Client: A proline sits in a strand of my target, with both helices of a 63-residue minibinder leaning against it. The target is the thiosulfate sulfurtransferase GlpE from Pseudomonadota.

Target sequence: MRTAVLGLALALLLTPAFAGDYQPVDVTKLPEVKQSKLGLYLSAPEAYKMKSEGGAKVLFVDIRTKGEFLFLGTPTVIDQNIPYMEIDDPASWDKKNNRYTMSPNSDFVGAISALATHMNRAKSDPIILICRSGDRSSRAANLLQEAGYTKVYSVVDGFEGDMSPAGRRDVNGWKNANLPWTYKITEGQAYIR

Starting binder: GKTPEEQYLEARQQLATVTFQYKHAKESDDKYYNLEGMKRQLKRLTRKFLRALKNYILDALFN

Predicted starting complex, target first:
Amino acid sequence: MRTAVLGLALALLLTPAFAGDYQPVDVTKLPEVKQSKLGLYLSAPEAYKMKSEGGAKVLFVDIRTKGEFLFLGTPTVIDQNIPYMEIDDPASWDKKNNRYTMSPNSDFVGAISALATHMNRAKSDPIILICRSGDRSSRAANLLQEAGYTKVYSVVDGFEGDMSPAGRRDVNGWKNANLPWTYKITEGQAYIR
Amino acid sequence: GKTPEEQYLEARQQLATVTFQYKHAKESDDKYYNLEGMKRQLKRLTRKFLRALKNYILDALFN
Repeated sequence: MRTAVLGLALALLLTPAFAGDYQPVDVTKLPEVKQSKLGLYLSAPEAYKMKSEGGAKVLFVDIRTKGEFLFLGTPTVIDQNIPYMEIDDPASWDKKNNRYTMSPNSDFVGAISALATHMNRAKSDPIILICRSGDRSSRAANLLQEAGYTKVYSVVDGFEGDMSPAGRRDVNGWKNANLPWTYKITEGQAYIR
Repeated sequence: GKTPEEQYLEARQQLATVTFQYKHAKESDDKYYNLEGMKRQLKRLTRKFLRALKNYILDALFN
């Protein structure tokens, strides 16, 4: 009985370092930083459904940095990593926010257009954009709208999701929804420019 | 290599892309952007664009 109690306590210590179930996103109550002019929003599960049903007719683009793509993994169903912005090189520091500065990828629209051409897609065909937590993808949707794309969806909870009050990304997003993702990226998905 | 027209169109799109993002960064309190770095990037892209435009015009005049 004492051995079983110790075994149960040890099992509890070895199980979740991670708290929380996936918390569905209410797309009708998005913070301003996640809003886009087109107003086309998907949760991570909805993005997976749309890509699974649409196949090659729906572009699904991971717009995170190459470093995020390489080290944090990516959805298995993405077509390509095309960074919206990158960490500056040489590096620069933002003292106000305690982070490396980042700059636009000037090739972003051209790279999206090249992917669309390669996949035989028009500007009126759907594109799904995923980033870490939905901020960059909303901005990128506005940029693509300016370039003439009319069906640009933002994954509002992103790959890793929103931050909890405890400072962890454990409440929503692709990973927390247990959707298919991998650390094993391919050359066809990689951004080589 | 790229034709003068292709270089012009590429340079035009690169400049437009960063111009859009710079305008957004100025209009928001978005802490991800390096505004001074973006100004330098815009200067380089503007010079690249003007050179590519000149080369495209010259090519069109002589072909």

How do they fit together?

Consultant: Every structure and binding effect discussed here is inferred by computation, and none is measured. That proline is target P104. The binder's first helix runs across it and target S106, V109 and L143. The following loop reaches target Y84, M85, R99 and R139, and the second helix returns to P104. All mutations are in the binder, and each trial starts from the best design so far, the parent.

Client: The first trial is K31N, in the loop, where the lysine rests against target N97 and R99. What happens?

Consultant: The modelled interaction stays about the same, so the parent stands. Asparagine hydrogen-bonds to target N97, perhaps an even trade for the lysine's packing.

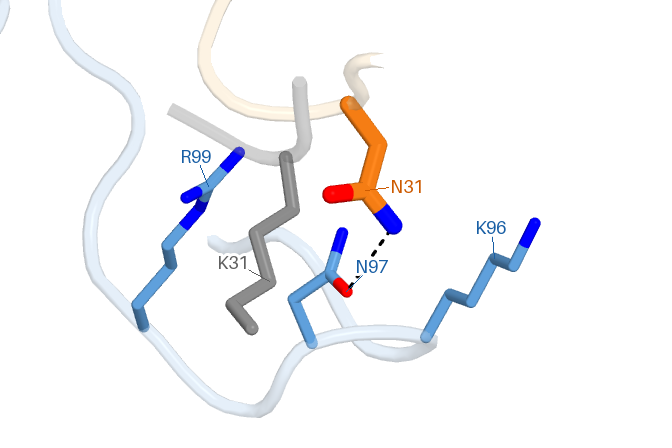
K31N near target K96, N97 and R99, with the old side chain gray, the new one orange and target residues blue. Here and below, any dashes link polar atoms that lie close in one sampled model; the text counts only contacts that most of the models share.

Client: What about V18S? This first-helix valine touches target P104 and S106.

Consultant: It makes the modelled interaction weaker, and valine stays. The complex cannot be placed reliably, so serine's contacts are unknown. A small polar group probably covers the proline ring less well.

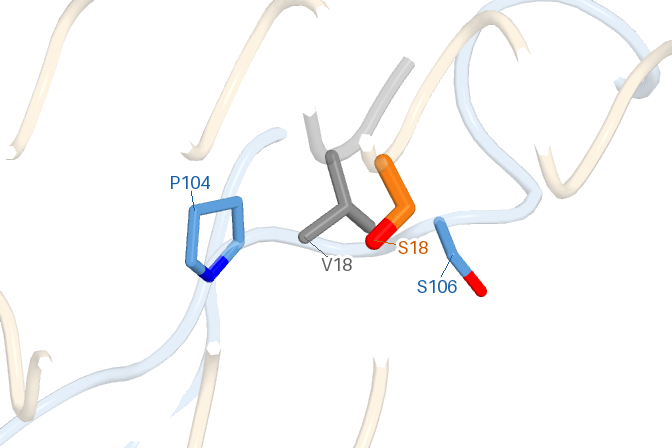
V18S beside target P104 and S106.

Client: Trial 3 combines Q21M and K31P. The first-helix glutamine hydrogen-bonds to target Y84 and lies against Y84, P104 and L143, while the lysine meets target N97 and R99.

Consultant: The modelled interaction gets stronger, and both mutations enter the parent. Methionine keeps the same neighbors without the hydrogen bond. Proline touches target N97, and its backbone hydrogen-bonds to R99. Methionine may suit that largely nonpolar patch, and proline may steady the loop, but their contributions cannot be separated.

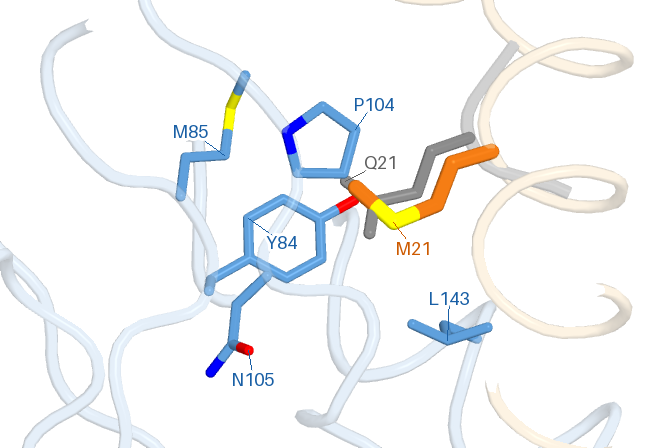
Q21M among target Y84, M85, P104, N105 and L143.

Client: And Y32L with L45I? The loop tyrosine now contacts target R136, and the second-helix leucine contacts target S106.

Consultant: There is little change in the modelled interaction, and neither is kept. Leucine 32 reaches target M85 as well as R136, while isoleucine only grazes S106. A gain in one place might offset a loss in the other.

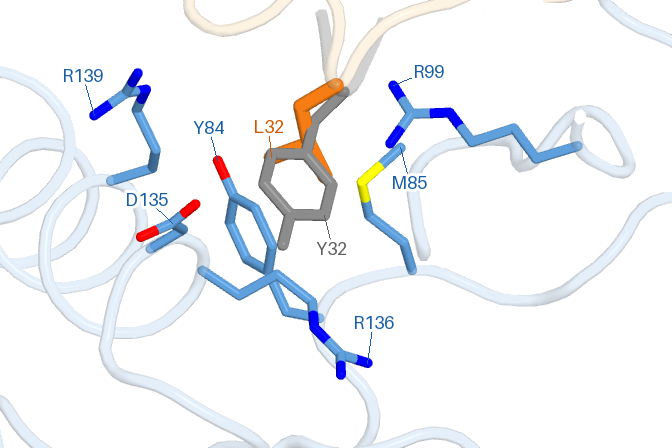
Y32L with target Y84, M85, R99, D135, R136 and R139.

Client: Trial 5 is F20R, replacing a first-helix ring that lies across target N142, L143 and E146.

Consultant: The modelled interaction holds level, so phenylalanine remains. Arginine still meets target L143 and E146, while binder H24 shifts from target R139 to N142 and E146, hydrogen-bonding to the latter. Arginine's long hydrocarbon stem may partly stand in for the ring.

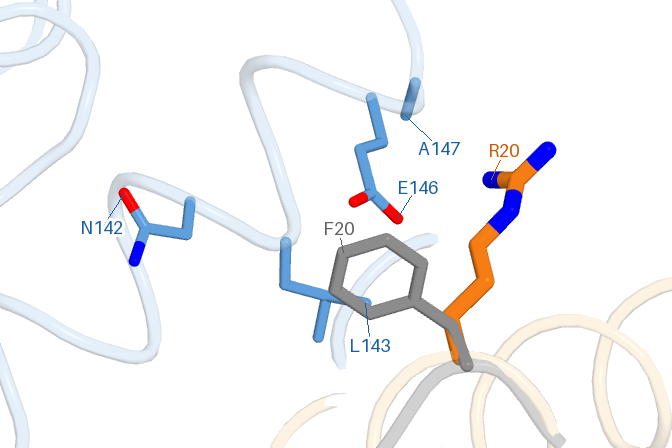
F20R beside target N142, L143, E146 and A147.

Client: How do H24N and Q41R fare together? The first-helix histidine touches and hydrogen-bonds to target R139. The second-helix glutamine hydrogen-bonds to the backbone of target P104.

Consultant: The modelled interaction gets weaker, and both are dropped. Asparagine finds no lasting contact, while arginine keeps the backbone bond. Losing the histidine's contact could matter, but either mutation may be responsible.

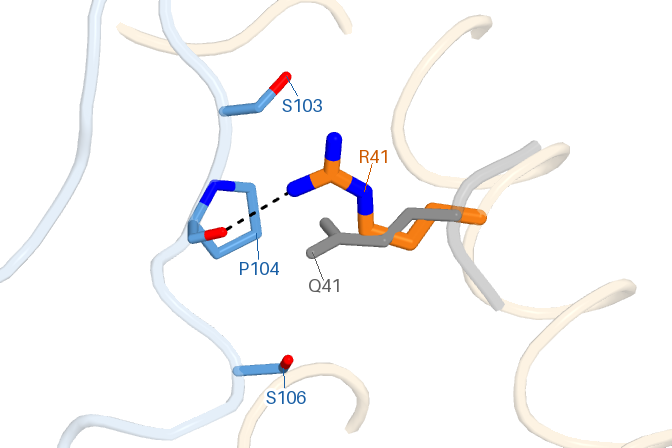
Q41R near target S103, P104 and S106.

Client: Next is T17H. This first-helix threonine sits against target S106, V109 and L143.

Consultant: The modelled interaction is much as before, and threonine stays. Histidine retains target V109 and L143 but not S106. Binder Y32 and Y33 gain contact with target R139, and Y32 hydrogen-bonds to target R136, while binder Q13 and H24 lose packing. These shifts may cancel.

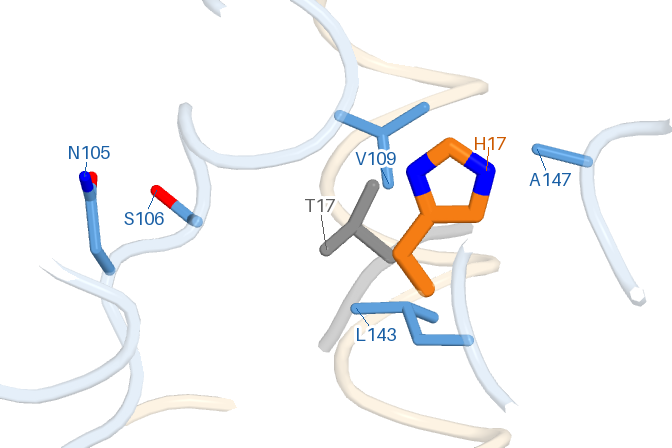
T17H among target N105, S106, V109, L143 and A147.

Client: Trial 8 pairs S28Q with Y32L. The serine, late in the first helix, has no stable target contact, and the tyrosine leans on target R136.

Consultant: This pair gives a stronger modelled interaction and becomes the parent. Glutamine also lacks a regular partner, while leucine touches target M85 and R136. Leucine against methionine is a plausible nonpolar gain, yet Y32L brings no improvement alongside L45I. Either L45I masks it or S28Q helps in a way the contacts do not show.

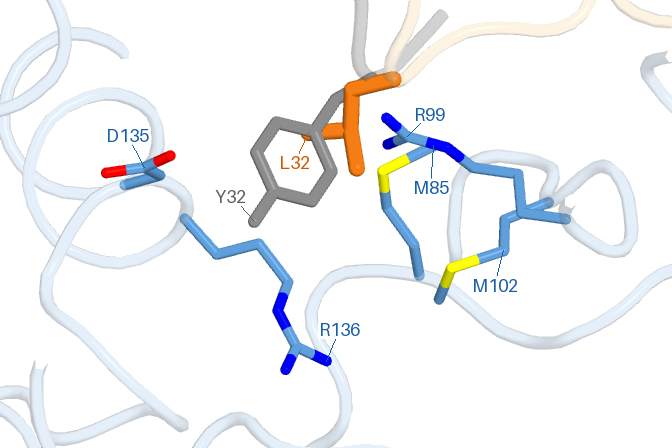
Y32L with target M85, R99, M102, D135 and R136.

Client: What of Q13I with L32D? The first-helix glutamine touches target V109 and hydrogen-bonds to the backbone of G110. The leucine has those M85 and R136 contacts.

Consultant: The modelled interaction comes out weaker, leaving the parent in place. Isoleucine keeps only target V109. Aspartate forms a salt bridge with target R99, and binder N34 gains a backbone hydrogen bond with target M102. The new polar contacts apparently fail to repay the lost packing and G110 bond.

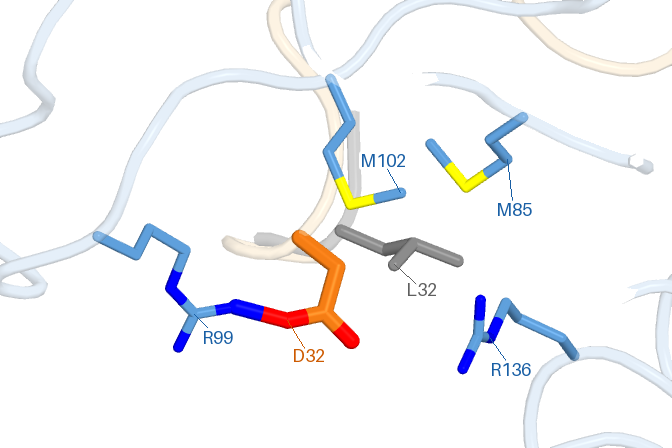
L32D near target M85, R99, M102 and R136.

Client: Trial 10 is Q41R alone, replacing the glutamine bonded to the backbone of target P104.

Consultant: By itself it makes the modelled interaction weaker, so glutamine stays. This time arginine merely brushes target S103 and P104. Since the earlier arginine design also falls behind while keeping the bond, size or charge may matter as well.

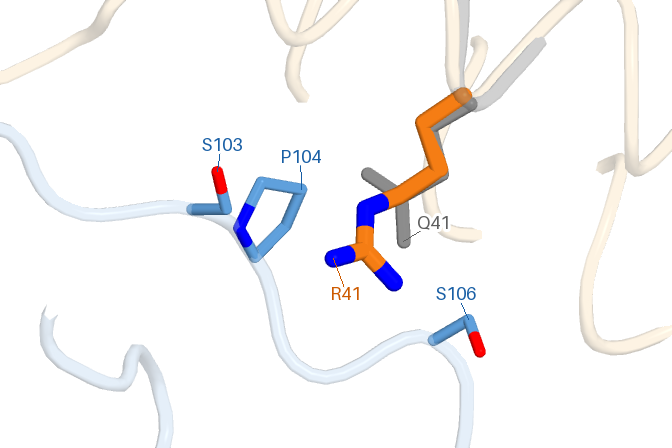
Q41R beside target S103, P104 and S106.

Client: And H24E? In this parent, the histidine only skims target R139.

Consultant: The modelled interaction gets stronger, and H24E is carried forward. Glutamate forms a salt bridge with target K37. Exchanging a marginal contact for a pair of opposite charges is the likely benefit.

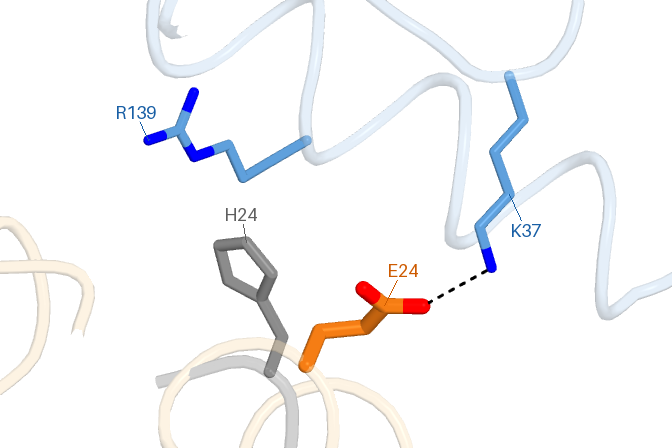
H24E with target K37 and R139.

Client: Trial 12 is M38E, where the second-helix methionine rests on target P104.

Consultant: A weaker modelled interaction results, so methionine remains. Glutamate still touches the proline, but binder E24 trades its salt bridge for a hydrogen bond to target N142. Binder Y33 and Q41 lose packing against target Y84 and P104, respectively. A charge is probably costly to strip of water beside a nonpolar ring.

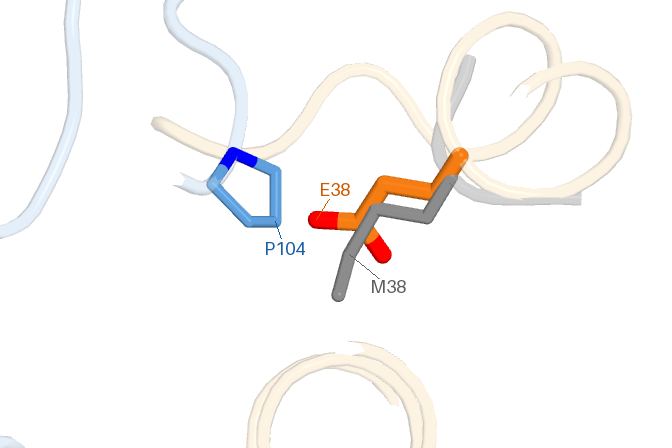
M38E against target P104.

Client: What do F20L and Q41F do? The phenylalanine covers target N142, L143 and E146, and the glutamine both touches target P104 and bonds to its backbone.

Consultant: The modelled interaction gets much weaker, and neither is kept. Leucine loses target N142. The new phenylalanine meets target P104 and S106 but cannot supply the hydrogen bond. Those losses may outweigh new bonds from the binder's loop backbone to target N97 and R99, though each mutation's share is unknown.

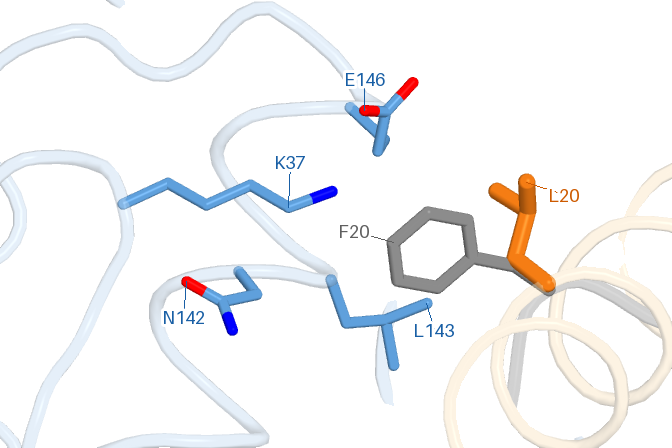
F20L near target K37, N142, L143 and E146.

Client: Trial 14 combines E24R and D30L. The glutamate pairs with target K37, and the loop aspartate with target R139.

Consultant: Together they leave the modelled interaction far weaker, and the parent stands. Arginine has no settled partner, and leucine hardly reaches target R139. Binder Y33 and Q41 lose packing too. Removing both salt bridges, while adding positive charge near basic target residues, is the probable cause.

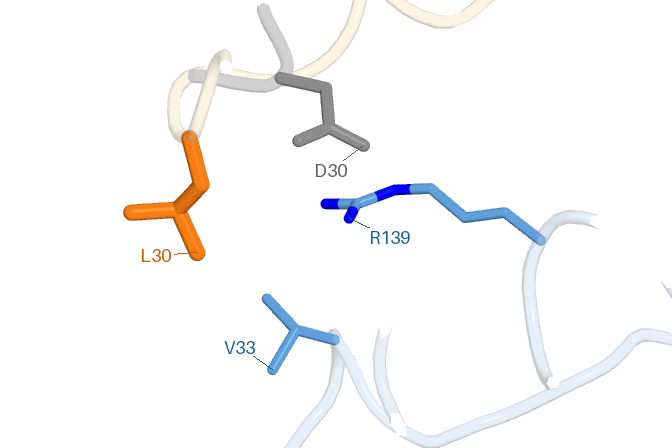
D30L with target V33 and R139.

Client: How about Q13I with M21G? The glutamine contacts target V109, and the methionine sits among target Y84, P104 and L143.

Consultant: The modelled interaction becomes much weaker, so both are discarded. Isoleucine still meets target V109, but glycine holds no contact, and binder V18 and Q41 lose their packing against target P104. Glycine probably leaves a cavity and loosens the helix, although Q13I is never tested alone and may contribute.

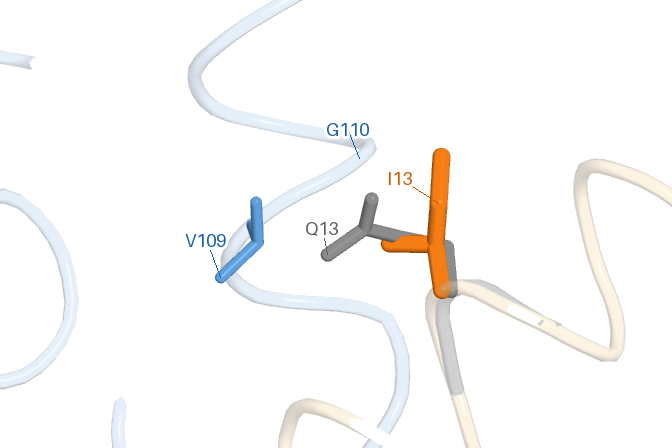
Q13I beside target V109 and G110.

Client: Trial 16 is Y33E. This loop tyrosine hydrogen-bonds to target Y84 and lies against Y84, M85 and R139.

Consultant: The modelled interaction gets weaker, and tyrosine stays. Glutamate just grazes target M85, binder L32 loses that methionine, and the salt bridges from binder E24 and D30 disappear. The ring seems to brace its surroundings as well as making its own contacts.

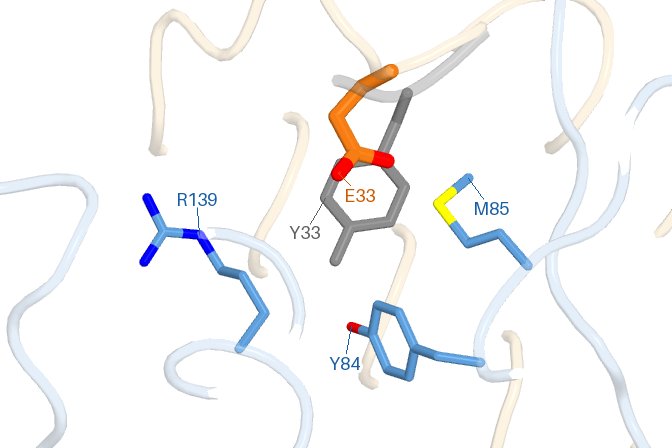
Y33E among target Y84, M85 and R139.

Client: And F20Y with L32Y? The phenylalanine meets target N142, L143 and E146, and the leucine meets target M85 and R136.

Consultant: With these, the modelled interaction is weaker, and the parent is unchanged. Binder Y20 keeps the ring's contacts and adds a hydrogen bond to target K37. Binder Y32 touches target M85 and D135 but not R136, while binder Y33 and Q41 lose some packing. Extra bulk might disturb the loop, but neither mutation is isolated.

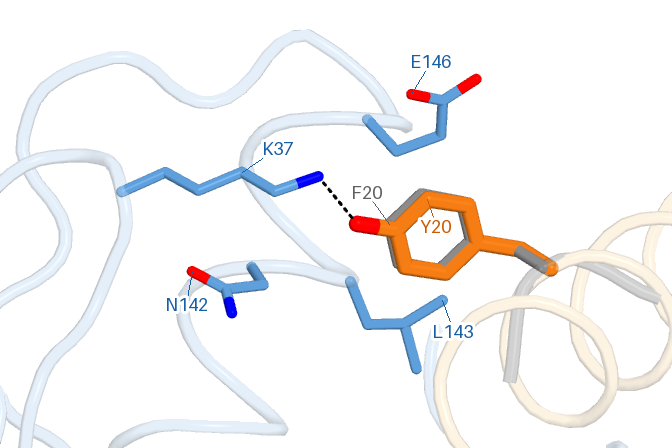
F20Y near target K37, N142, L143 and E146.

Client: Trial 18 is N34E, at a loop asparagine touching target T101.

Consultant: The modelled interaction hardly moves, so asparagine is retained. Glutamate has no persistent contact, while the backbone of binder P31 gains a hydrogen bond to target N97. The lost contact may be minor, or compensated.

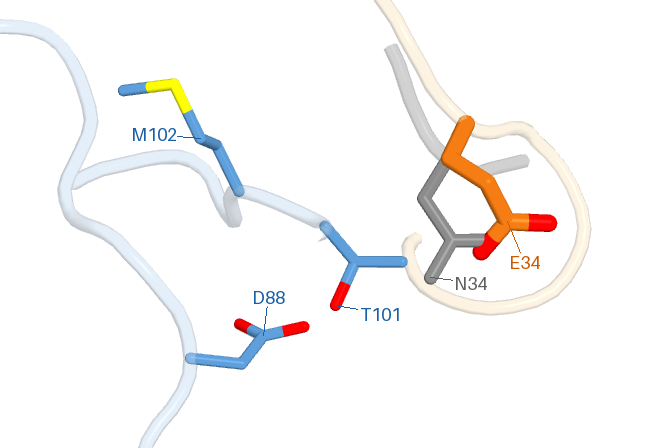
N34E with target D88, T101 and M102.

Client: Which design is best overall?

Consultant: The one from trial 11, carrying Q21M, H24E, S28Q, K31P and Y32L. Its modelled interaction is much stronger than the starting binder's, and its interface is predicted with confidence.

Final binder: GKTPEEQYLEARQQLATVTFMYKEAKEQDDPLYNLEGMKRQLKRLTRKFLRALKNYILDALFN

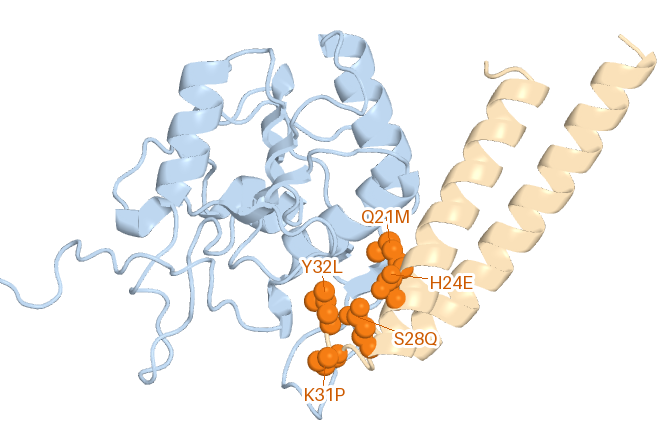
The final complex, with the target pale blue, the binder pale orange and side chains that differ from the start as orange spheres.

Client: So what does this target want from a binder?

Consultant: The predictions favor nonpolar cover over target Y84, P104 and L143, supplied by binder V18, M21 and M38, with F20 alongside and Q41 bonding to the proline's backbone. In the binder's loop, they favor tyrosine at 33, with proline at 31 and leucine at 32 supported only in combinations. They also favor acidic side chains at binder 24 and 30, facing target K37 and R139.

Binder positions 17, 20, 31 and 34 each tolerate a substitution without predicted gain. The changes to avoid are small replacements at 18 or 21, acids at 33 or 38, bulky replacements at 41, and removal of both salt bridges.